The target is a glyoxalase/bleomycin resistance/dioxygenase family protein from Actinomycetes.

Target sequence: MHRSRLHVVLIDSPPDVADAGVAFWGAVIGREPQPEPGTPFTVLAPLGAGQVLAHQRLQDGPPRIHLDVETDDTAAEVARVERLGATKLSEQEDGCVQLRDPTGLVFCVVPVQSPDFDEYANTWP

Starting nanobody, numbered sequentially along the chain: QWQLVESGGGLVQAGGSLRLSCTASGRTLSVYSSGWYRQTAGNEREWVAFIHLGHQKFYADSVKGRFTISRDNAKNTVYLQMNSLKPEDTAVYYCARFVWDDEDDEFYRYWGQGTPVTVSS

Modelled complex:
Amino acid sequence: MHRSRLHVVLIDSPPDVADAGVAFWGAVIGREPQPEPGTPFTVLAPLGAGQVLAHQRLQDGPPRIHLDVETDDTAAEVARVERLGATKLSEQEDGCVQLRDPTGLVFCVVPVQSPDFDEYANTWP
Amino acid sequence: QWQLVESGGGLVQAGGSLRLSCTASGRTLSVYSSGWYRQTAGNEREWVAFIHLGHQKFYADSVKGRFTISRDNAKNTVYLQMNSLKPEDTAVYYCARFVWDDEDDEFYRYWGQGTPVTVSS
Repeated sequence: MHRSRLHVVLIDSPPDVADAGVAFWGAVIGREPQPEPGTPFTVLAPLGAGQVLAHQRLQDGPPRIHLDVETDDTAAEVARVERLGATKLSEQEDGCVQLRDPTGLVFCVVPVQSPDFDEYANTWP
Repeated sequence: QWQLVESGGGLVQAGGSLRLSCTASGRTLSVYSSGWYRQTAGNEREWVAFIHLGHQKFYADSVKGRFTISRDNAKNTVYLQMNSLKPEDTAVYYCARFVWDDEDDEFYRYWGQGTPVTVSS
């Protein structure tokens, strides 16, 4: 038994156009982007239920969107999504696991990020 | 209503270690990032270490390999472990958190009151 939920939607931009991407989506949304100093991340908007829309500057690769799924048991959640058809791509020392869904879309399974996880998370057998 | 309480500062000899703590109290808010900044007299606050969305960690070049940021979500606390301290690390250290306040429908960056760290040569 463990818990998880979708927490962050990230708009990913190549480095040479990332500033333009942040400005564009801030203007579309009508909110001032909130960059996080020293990181590739900018917060764009809340999405409700504690979920977040953010922008990430990529090191390389084409523009994309990826999703973060937060969980209280990374190994159990990775096993669950693998049974559903995901493929593990990498693991990082901070507990973040990058995967690809059955259609090739990248997403991440991450440790609990939010203080309201208990309120919104689904429980899995 | 929502507060950050810092602890762990003080006087230490060069080469020593300190662990700073920052505990949030008040109603639950969605935390997007937690970090530590420092400030010396006459200068702007500079960022030191940052944990984004609870898992990705970033460090200023001047502290990489010596400082470690971590969190304990059950205690709503963020830590800065400072090892191999140098006199240049002498500053007032501020905890900061970037949050969503759903009562105001707005983002805020909350700051602690600061905790002084002095590293003697």

All structures and binding outcomes here are computed, not measured.

## Mutant 1: H55N, Q56R

In the binder's CDR2, His55 lies against target Val110 and hydrogen-bonds to Gln113, while Gln56 rests on target Phe41. Together, H55N and Q56R compromise predicted affinity, so the starting design remains the parent. No reliable pose emerges to explain the loss.

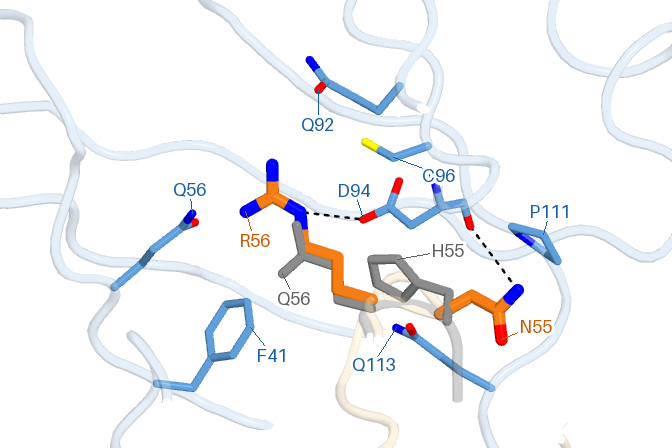
H55N and Q56R near target Phe41 and Gln113, with old side chains gray, new ones orange and target residues blue. These views use one predicted model apiece and draw its polar contacts as dashes; the discussion ignores those that don't recur across predictions.

## Mutant 2: S33Y, Q56N

Ser33 in CDR1 hydrogen-bonds to target Glu36, and binder Gln56 touches target Phe41. Should the binder carry S33Y and Q56N, its affinity is expected to fall. The pose is uncertain, though tyrosine may be too bulky to replace serine here.

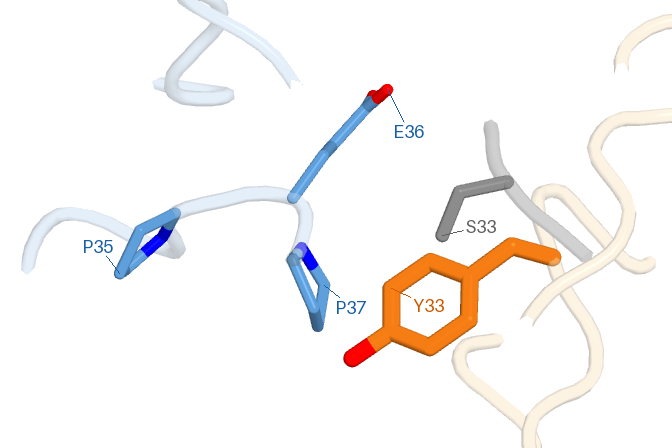
S33Y beside target Pro35, Glu36 and Pro37.

## Mutant 3: F50K

Phe50 in CDR2 only grazes the target loop at Glu36, Pro37 and Thr39. Owing to F50K, the modelled complex weakens. The binder cannot be placed reliably, and a nearby glutamate is apparently not enough to make a long, flexible lysine useful.

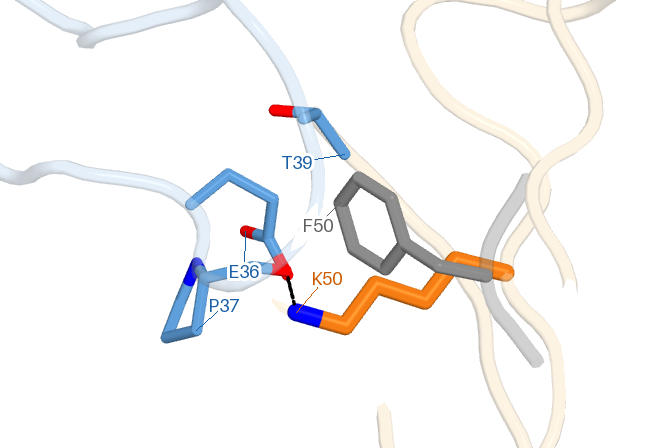
F50K beside target Glu36, Pro37 and Thr39.

## Mutant 4: F58Y, W100Y

Phe58 in CDR2 covers target Thr39, Pro40 and Phe41, and Trp100 in CDR3 sits against target Pro46. The paired F58Y and W100Y change hurts predicted binding. Without a dependable pose, the cause stays open.

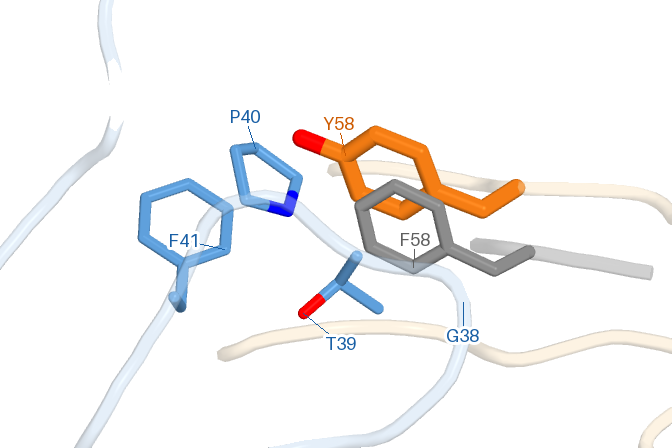
F58Y near target Thr39, Pro40 and Phe41.

## Mutant 5: W100Y, F107I

Both edits shrink CDR3 side chains: Trp100 touches target Pro46, and Phe107 spans target Arg31, Val43, Ala45 and Pro46. Predicted affinity for this variant goes up, and it becomes the parent.

Tyr100 keeps the proline contact, and Ile107 keeps all but Arg31. Binder Tyr37 now meets target Pro37, while binder Thr28 and Arg71 lose contacts. Smaller side chains seem sufficient for this nonpolar patch. W100Y also appears in mutant 4, which casts suspicion on F58Y there, although neither pairing isolates an edit.

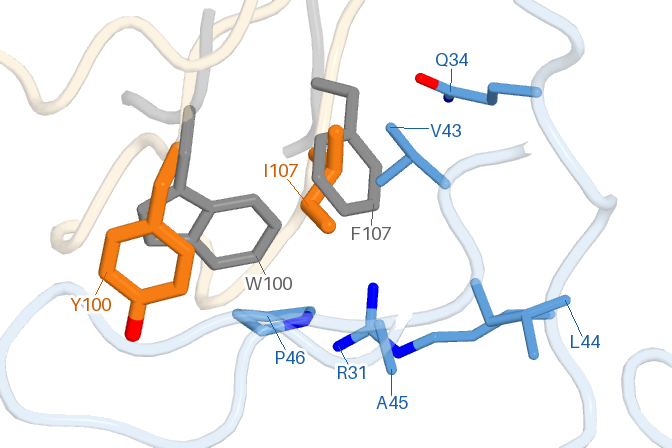
W100Y and F107I near target Arg31, Val43, Ala45 and Pro46.

## Mutant 6: L53H

Leu53 in CDR2 leans on target Gln113. Introducing L53H into the binder sharply decreases its predicted affinity. No trustworthy pose results, but the site may need an aliphatic side chain that a flat, polar ring cannot mimic.

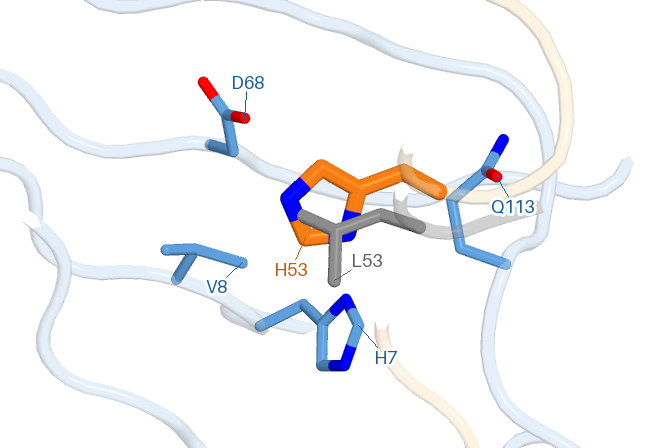
L53H among target His7, Val8, Asp68 and Gln113.

## Mutant 7: H52F, H55Y

In CDR2, His52 touches target Phe41 and hydrogen-bonds to Glu36, while His55 touches target Val110 and hydrogen-bonds to Gln113. The H52F and H55Y edits compromise predicted affinity and are dropped.

The new rings keep the packing, and Tyr55 also reaches target Asp94. Both hydrogen bonds disappear, however, as does the one from binder Ser33 to target Glu36. The added bulk probably fails to repay those losses.

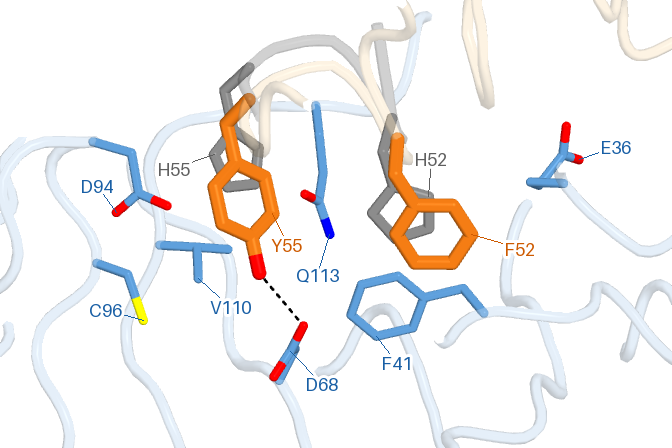
H52F and H55Y near target Glu36, Phe41, Asp94, Val110 and Gln113.

## Mutant 8: Q56R, F98L

Binder Gln56 rests on target Phe41, and Phe98 in CDR3 meets target Gln34 and Glu36. Should the binder carry Q56R and F98L, its affinity is predicted to rise. Both edits pass into the parent.

Arg56 stays on Phe41 and adds a salt bridge to target Asp94, while Leu98 fits against target Gln34 and Val43. Binder Asp105 and Arg109 gain salt bridges to target Arg31 and Glu36, respectively, though binder Ser30 and His52 lose hydrogen bonds. Better charge pairing may explain the gain, but Q56R was also in mutant 1 and cannot take sole credit.

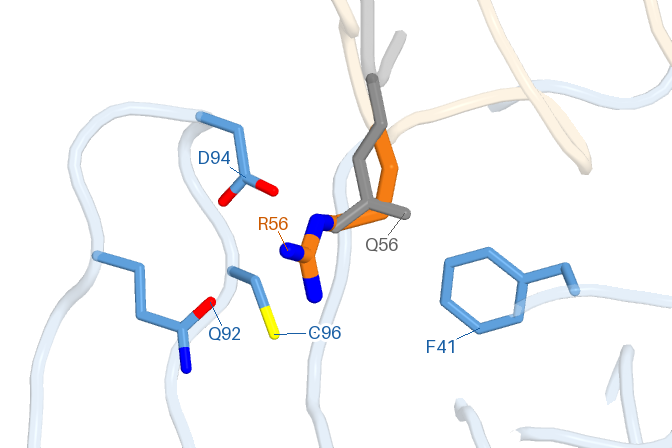
Q56R near target Phe41 and Asp94.

## Mutant 9: Y32E, R56M

Tyr32 in CDR1 covers target Val43 and Val52, and binder Arg56 engages target Phe41 and Asp94. Owing to Y32E and R56M, the modelled complex weakens greatly.

Glu32 only brushes target His7 and Val52, and Met56 keeps Phe41 but loses the salt bridge. Placing a charge beside the valines and removing an ion pair could both contribute.

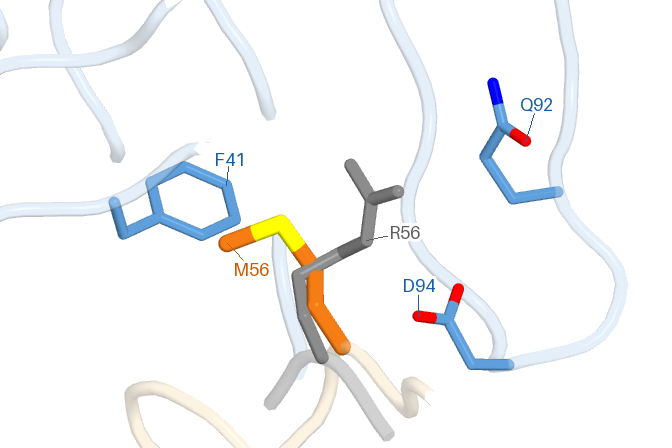
R56M near target Phe41, Gln92 and Asp94.

## Mutant 10: G54Y, L98Q

Gly54 in CDR2 scarcely reaches target Val112 and Gln113, while binder Leu98 contacts target Gln34 and Val43. The combined G54Y and L98Q change hurts predicted binding.

Tyr54 gains contacts with target His7, Gln113 and Ser114. Gln98 hydrogen-bonds to the Gln34 backbone but leaves Val43. Losing nonpolar packing, or glycine's backbone freedom, may outweigh these additions.

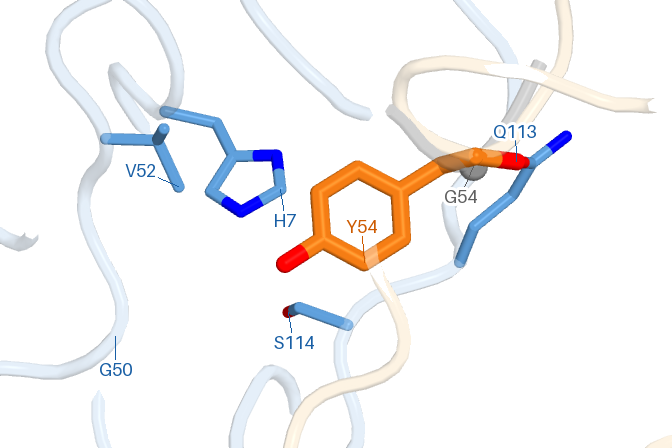
G54Y near target His7, Gln113 and Ser114.

## Mutant 11: R56H, I107R

Binder Arg56 pairs with target Asp94 and touches Phe41, and in this parent Ile107 lies against target Gln34. Predicted affinity for the R56H and I107R variant goes down steeply. The pose is unresolved, but histidine may fall short of the salt bridge, and arginine at 107 may suit the nearby nonpolar patch poorly.

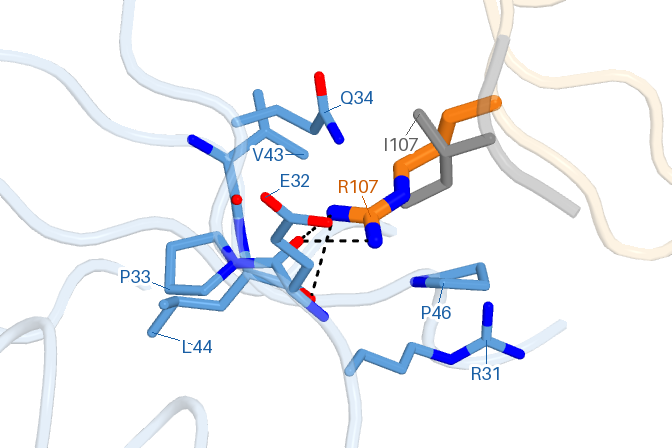
I107R near target Arg31, Gln34, Val43 and Pro46.

## Mutant 12: H52I

Binder His52 now sits against target Glu36 and Phe41 without its earlier hydrogen bond. Introducing H52I increases predicted affinity, and the edit is carried forward.

Ile52 keeps both neighbours. Binder Leu53 now reaches Phe41 too, and binder Thr28 and Ser30 engage target Asp116. A branched nonpolar side chain probably fits better than a histidine that only packs. The phenylalanine in mutant 7 is bulkier, comes with a second edit and replaces a histidine that still hydrogen-bonds.

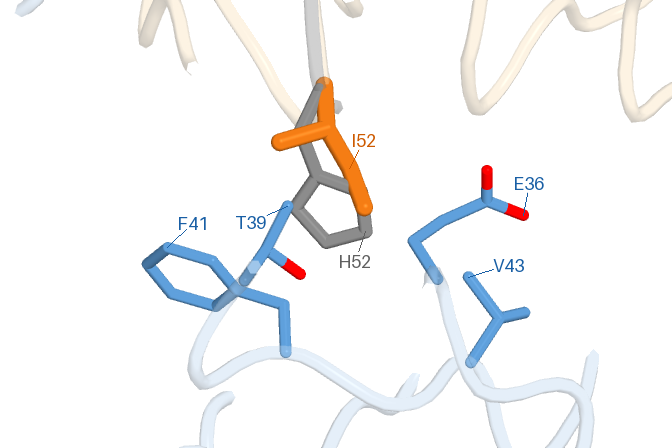
H52I near target Glu36 and Phe41.

## Mutant 13: F50H

Binder Phe50 rests on target Glu36 in this parent. The F50H edit boosts predicted affinity and joins the parent.

His50 hydrogen-bonds to target Glu36 and the Pro37 backbone while lying against Pro37 and Thr39. Framework Asn73 also gains a hydrogen bond to the backbone of target Gln113. Histidine likely suits this loop by combining a compact ring with polar atoms, which neither phenylalanine nor lysine does.

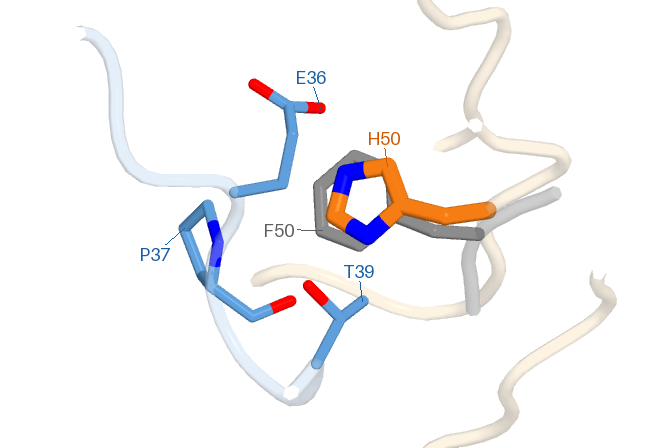
F50H beside target Glu36, Pro37 and Thr39.

## Mutant 14: V31T

Val31 in CDR1 touches target Pro115. Should the binder carry V31T, its predicted affinity holds roughly steady, and the parent keeps valine. Threonine makes the same contact, probably because the two share a shape.

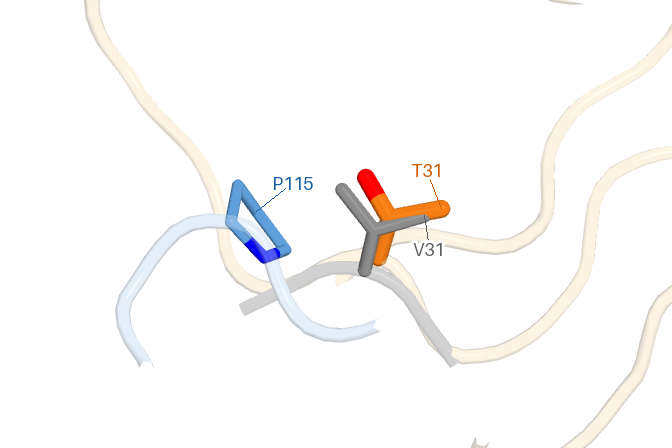
V31T beside target Pro115.

## Mutant 15: H50L, F58T

Binder His50 hydrogen-bonds to target Glu36 and Pro37, and binder Phe58 covers target Thr39, Pro40 and Phe41. Owing to H50L and F58T, the modelled complex weakens.

Leu50 retains only nonpolar contact with Pro37. Thr58 touches Thr39 and hydrogen-bonds to the backbone of target Gly38, but gives up Pro40 and Phe41. That new bond seems too little to replace the histidine's bonds and the aromatic cover.

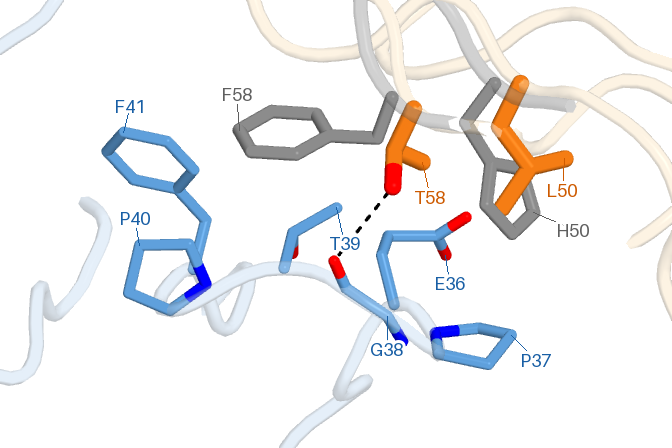
H50L and F58T along the target stretch from Glu36 to Phe41.

## What the predictions favor

The best design is mutant 13, which carries F50H, H52I, Q56R, F98L, W100Y and F107I. It has a confidently modelled interface and ranks far above the start in predicted binding.

Its sequence: QWQLVESGGGLVQAGGSLRLSCTASGRTLSVYSSGWYRQTAGNEREWVAHIILGHRKFYADSVKGRFTISRDNAKNTVYLQMNSLKPEDTAVYYCARLVYDDEDDEIYRYWGQGTPVTVSS

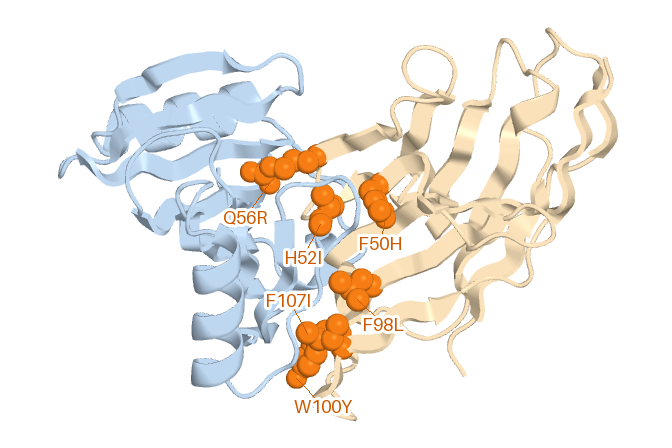
The whole final complex, with the target pale blue, the binder pale orange and side chains that differ from the start as orange spheres.

The predictions favor a binder that meets the target's Glu36 to Phe41 stretch with both polar and nonpolar groups. Binder Ser33, His50 and Arg109 supply polar partners for Glu36, and framework Trp47 covers target Pro37 and Gly38. Around Phe41, the preferred binder residues are aliphatic at 52 and 53, phenylalanine at 58 and arginine at 56. That arginine also reaches a target aspartate, Asp68 in the final model and Asp94 earlier, so its exact partner is uncertain.

On the target's Val43, Pro46 and Val52 patch, the predictions favor uncharged packing from binder Tyr32, Leu98, Tyr100 and Ile107, though these positions were varied only in paired edits. Binder position 31 accepts valine or threonine.

The clearest things to avoid in the binder are lysine at 50 and histidine at 53. Paired edits also argue, less directly, against glutamate at 32, arginine at 107, tyrosine at 33 or 54, and replacing His55 or Phe58.